# A nanobody against the LprI-like N-terminal domain

The starting design was a nanobody (VHH) that set all three of its binding loops against a mostly helical surface. Its target was a bacterial lysozyme inhibitor LprI-like N-terminal domain-containing protein. Every structure and binding outcome here was predicted by a model, and none was measured experimentally.

Target sequence: MKVTYILLGSAFLIISHSAAWSLSDQECDYAGNQSQMNACAERDFETADRELNLTYKQLMSSIPETKKKELQKEQRAWLITRDPKCREEANDEAEGGSMWAMLYQSCRATATQSRIKILKQWEK

Starting nanobody: QVQLQESGGGLVQAGGSLRLSCAASGRTSRIYSMGWFRQAPGKEREFVTAISWVTGTTNYADSVKGRFTISRDNAKNTAYLQMNSLKPEDTAVYYCAGSRLYIAVNQEYYSYWGQGTQVTVSS

Residues are numbered sequentially along each chain, not by an antibody scheme.

In CDR1, R30 formed salt bridges with target E89, D92 and E93, while Y32 lay against target C107 and T110. In CDR2, V54 and T55 met target Q113, and framework R72 sat near the like-charged target K117. CDR3 spanned target E93, D44, the Y30 to G32 loop, and the methionines M37, M99 and M102.

Each swap was made on the working design, meaning the best so far, and compared with it.

## 1. A104P

Proline at CDR3 position 104 made the modelled interaction much weaker. The alanine had only grazed target M37, yet the variant could not be placed reliably. Proline restricts the backbone and removes its amide hydrogen, so it may have distorted the loop. The alanine stayed.

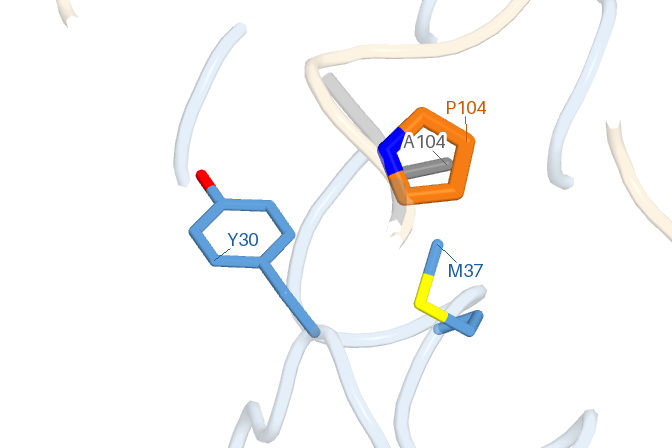
A104P laid onto the earlier design's pose near target Y30 and M37, with the old side chain gray, the new one orange and target residues blue. In every panel, a dashed line is a polar contact in that particular model; the description keeps to bonds found in a majority of the models.

## 2. N106Y

Predicted binding was greatly reduced by N106Y, and the swap was dropped. This CDR3 asparagine had rested on target A31 and hydrogen-bonded to the G32 backbone. Tyrosine gave no dependable pose. A short amide can approach a backbone closely, where a large ring probably could not fit.

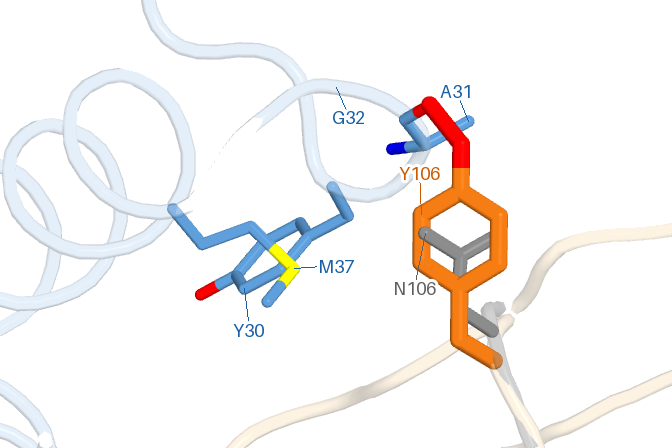
N106Y beside target Y30, A31, G32 and M37.

## 3. Y109G

With Y109G in CDR3, the nanobody was far less likely to bind, by the model. Tyrosine had nestled against target M37, M99 and M102, whose flexible, sulfur-containing side chains suit aromatic rings. Glycine left the binding position uncertain, presumably because it removed that surface and loosened the backbone. It was not kept.

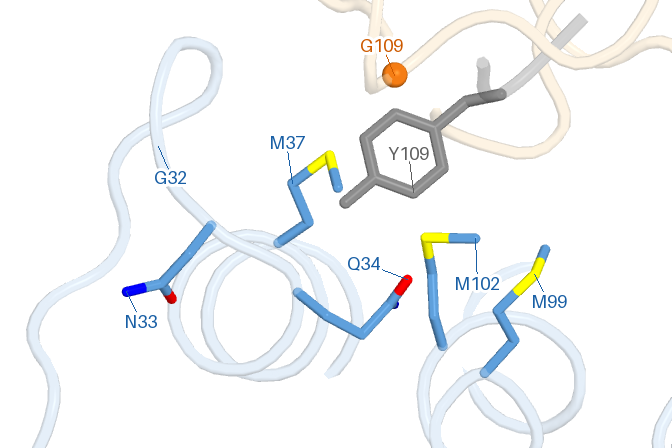
Y109G with target M37, M99 and M102.

## 4. Y109I

The modelled interaction also became much weaker with Y109I, which was discarded. No convincing complex replaced the tyrosine's contacts with the target methionines. Isoleucine is hydrophobic, but it is shorter and branches near the backbone, suggesting that nonpolar character alone was insufficient.

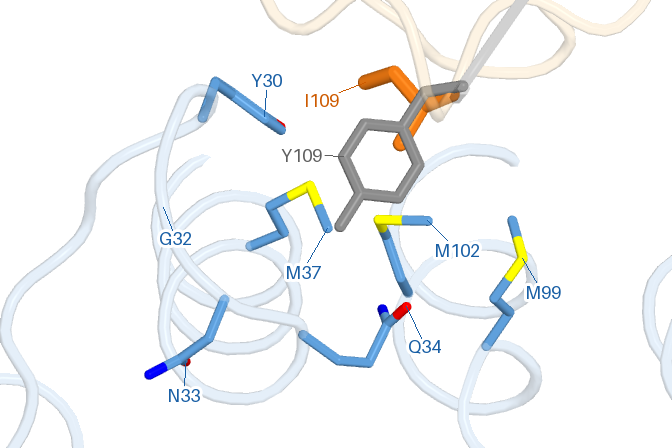
Y109I among target Y30, Q34, M37, M99 and M102.

## 5. Y109Q

Glutamine at binder position 109 sharply reduced predicted binding, so tyrosine remained. The model could not settle where this design sat. Glutamine offers length and a flat end group, but its polar amide was probably a poor partner for the target methionines that the ring had covered.

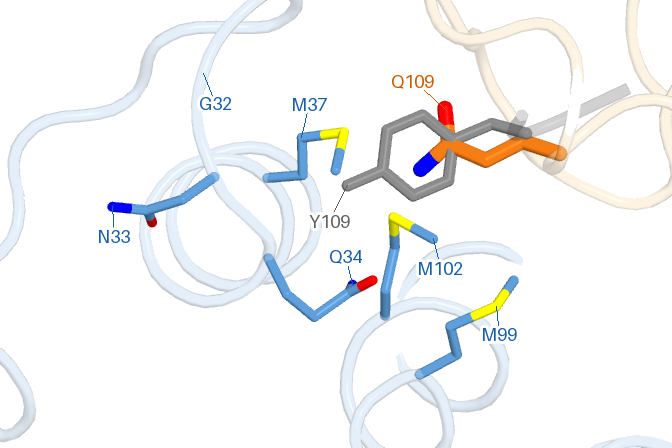
Y109Q near target Q34, M37, M99 and M102.

## 6. Y32K

In CDR1, Y32K left the modelled interaction much weaker and was set aside. Tyrosine had both hydrogen-bonded to target E89 and leaned on C107 and T110. Lysine could in principle pair with that glutamate, but no reliable pose emerged. A flexible charged chain apparently could not replace a ring holding a hydroxyl in position.

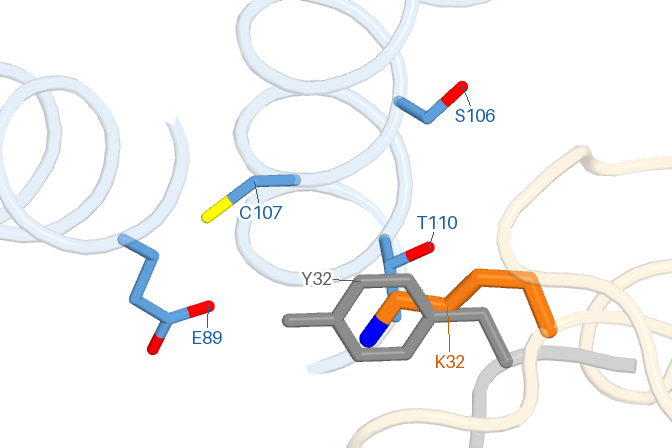
Y32K with target E89, S106, C107 and T110.

## 7. Y32R

By the model, Y32R made binding far less likely, and it too was dropped. Arginine has a flat, hydrogen-bonding tip, yet it yielded no trustworthy arrangement against target E89, C107 and T110. Together with lysine, this suggested that the tyrosine's fit mattered more than adding positive charge near an acidic patch.

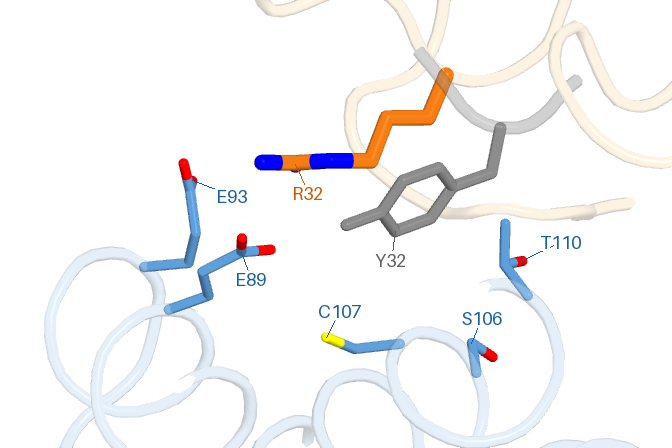
Y32R alongside target E89, E93, C107 and T110.

## 8. Y109L

Predicted binding fell steeply with Y109L, leaving the working design as it was. Leucine often sits well against methionine, but this complex was too uncertain to show contacts. Since it branches farther out than isoleucine and fared similarly, the likelier problem for both was the missing ring's reach and flat face.

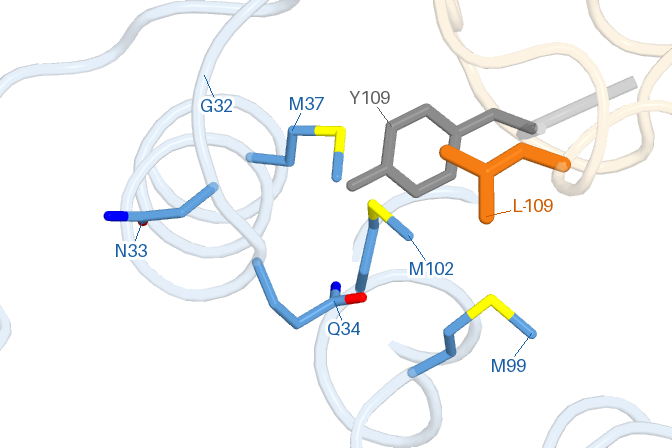
Y109L next to target M37, M99 and M102.

## 9. A104L

The CDR3 swap A104L greatly weakened the modelled interaction and was rejected. Alanine's faint contact with target M37 might have looked like room to grow, but leucine gave no well-defined pose. With proline also disfavored, the position seemed to need a small residue that left the loop's shape undisturbed.

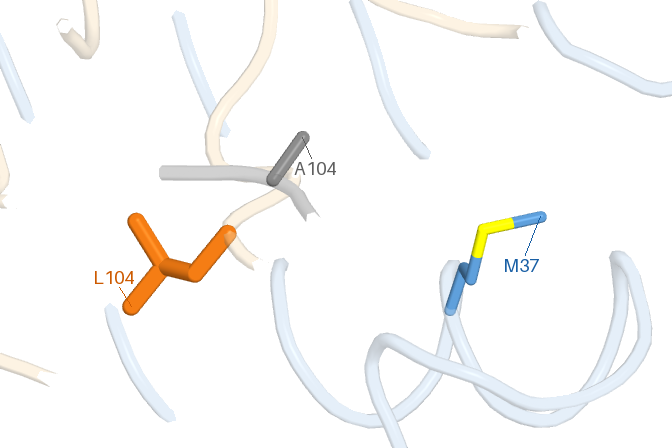
A104L and target M37.

## 10. Y102D

Aspartate at CDR3 position 102 made the design far less likely to bind, by the model, and was not retained. Tyrosine had lain against target D44 while its backbone hydrogen-bonded to target S106. The variant could not be positioned with confidence. Losing the large side chain may have been enough, and repulsion from D44 could have added to the cost.

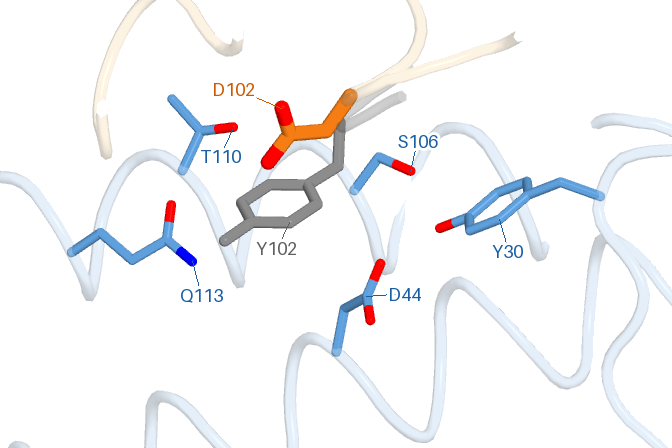
Y102D with target Y30, D44, S106, T110 and Q113.

## 11. Y109R

Y109R brought a large reduction in predicted binding and was discarded. Arginine is long enough to reach where tyrosine had met the target methionines, but no credible pose resulted. Burying a charge in that nonpolar patch would probably cost more than its reach could recover.

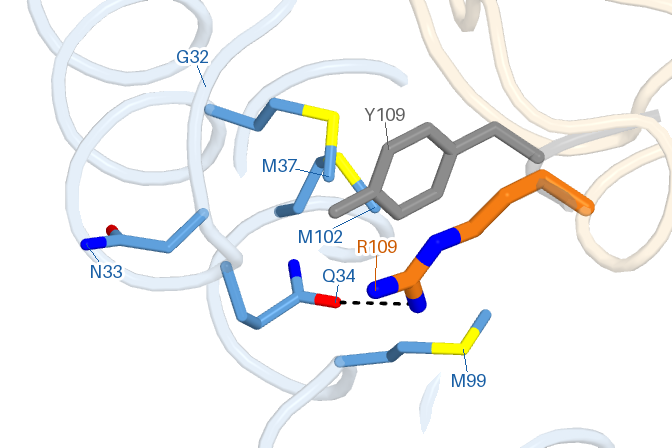
Y109R near target Q34, M37, M99 and M102.

## 12. R100L

Predicted binding was essentially unchanged by R100L in CDR3. Leucine still touched target E93 but could not form the arginine's salt bridge, and binder R30 stopped packing against target E89. The bridge therefore appeared dispensable, perhaps because water competes strongly for charged groups. With no gain, the working design kept R100.

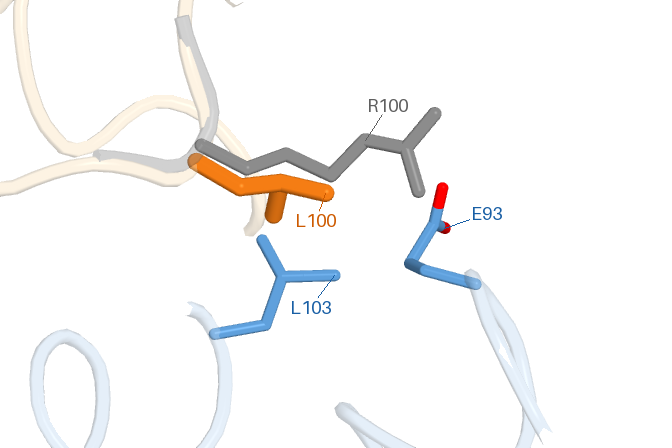
R100L beside target E93 and L103.

## 13. L101Y

The modelled interaction got much weaker with L101Y, so this CDR3 leucine stayed. It had rested on target M102, whereas the tyrosine design found no secure placement. A longer, rigid side chain with a polar tip may have crowded a space suited to a compact hydrophobic one.

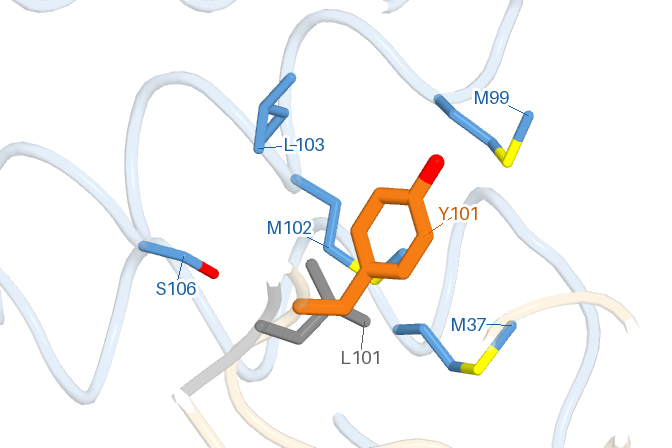
L101Y among target M37, M99, M102, L103 and S106.

## 14. V105L

V105L improved predicted binding and entered the working design. Like valine, the CDR3 leucine lay against target Y30 and A31, but its backbone now also hydrogen-bonded to that of Y30. Binder Y102 gained contact with target T110 as well. Moving the side-chain branch outward may have let the two backbones settle together.

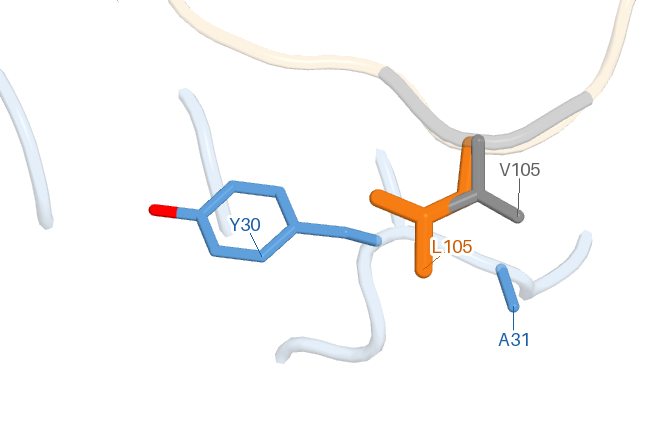
V105L with target Y30 and A31.

## 15. Y109F

On the working design carrying L105, Y109F left predicted binding about the same and was not adopted. Phenylalanine kept contact with target M37 and M102 and exchanged M99 for Q34, while binder Y102 lost its contact with target T110. It was the only tolerated replacement tried here, implying that the aromatic ring mattered and the hydroxyl contributed little.

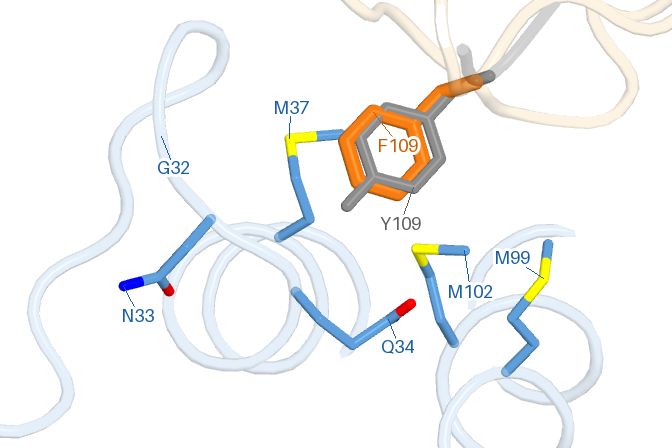
Y109F alongside target Q34, M37, M99 and M102.

## 16. Y102F

Binding became far less likely, by the model, with Y102F, and tyrosine was retained. In the working design it touched target D44, A109, T110 and Q113, with its backbone bonded to S106. Removing just the hydroxyl left no reliable pose. Both replacements tried here lacked that group, but no hydrogen bond from it was identified, so the contacts did not explain the size of the loss.

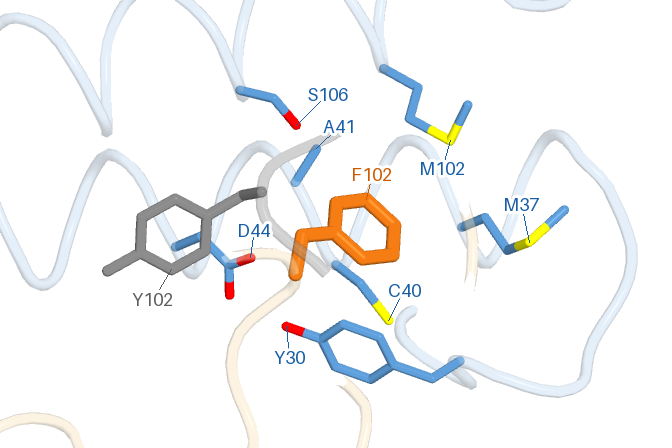
Y102F near target Y30, M37, C40, A41, D44 and S106.

## 17. I103F

The modelled interaction got stronger with I103F, which was carried forward alongside L105. Both the old and new CDR3 side chains met target Y30, but phenylalanine offered an aromatic partner for its ring. Elsewhere, binder V54 gained contact with target T110, binder L101 with target M99, and binder Y102 with target S106. The benefit may thus have included closer seating across the interface.

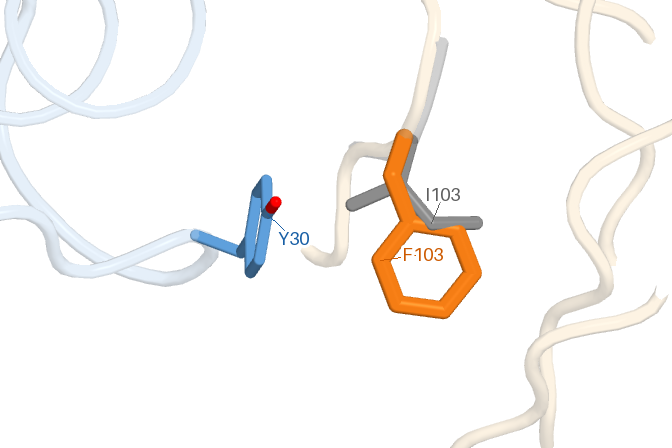
I103F and target Y30.

## 18. S52V

S52V in CDR2 greatly improved predicted binding and joined the working design. Neither serine nor valine made a consistent contact with the target. However, binder V54 gained packing against target S114 and binder R30 against target E93, while binder R100 lost its packing on E93. Valine may have supported the loops from within the nanobody, although these small shifts did not fully explain so large a gain.

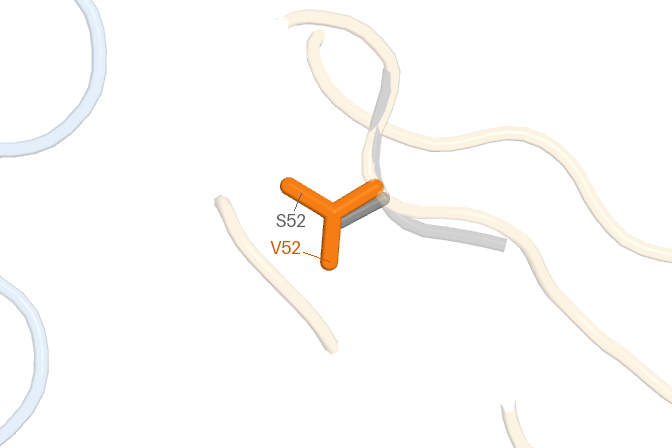
S52V, with no target residue close enough to be drawn.

## The resulting design

The best design overall carried S52V+I103F+V105L. Its predicted binding was far better than that of the start, and its interface was modelled with confidence.

Final nanobody: QVQLQESGGGLVQAGGSLRLSCAASGRTSRIYSMGWFRQAPGKEREFVTAIVWVTGTTNYADSVKGRFTISRDNAKNTAYLQMNSLKPEDTAVYYCAGSRLYFALNQEYYSYWGQGTQVTVSS

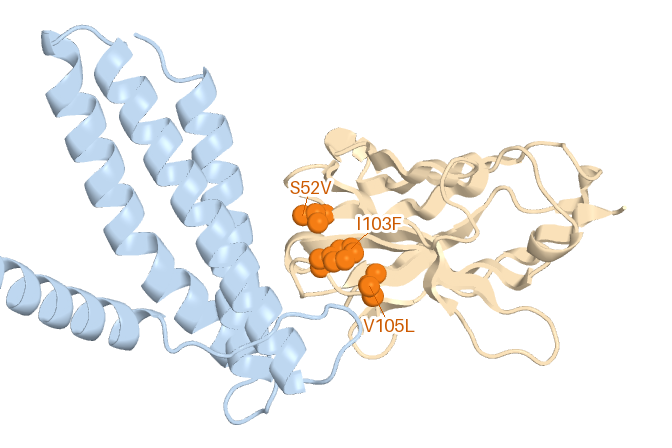
The whole final complex, with the target pale blue, the binder pale orange and the side chains of S52V+I103F+V105L as orange spheres.

## What this target wants from a binder

The predictions favored a closely fitted, largely hydrophobic CDR3. Against the target methionines, they favored leucine at binder position 101 and an aromatic ring at 109, either tyrosine or phenylalanine. Along the target's Y30 to G32 loop, they preferred binder F103, L105 and N106, the last two hydrogen-bonding to the target backbone, with a small alanine kept at 104.

Against the helices, the model favored tyrosine at binder positions 32 and 102, and at 102 even phenylalanine would not serve. Away from direct contact, it preferred valine to serine at binder position 52. The salt bridge from binder R100 appeared optional.

The predictions argued against charged replacements for these interface tyrosines, nonaromatic residues at 109, tyrosine at 101 or 106, and proline or extra bulk at 104.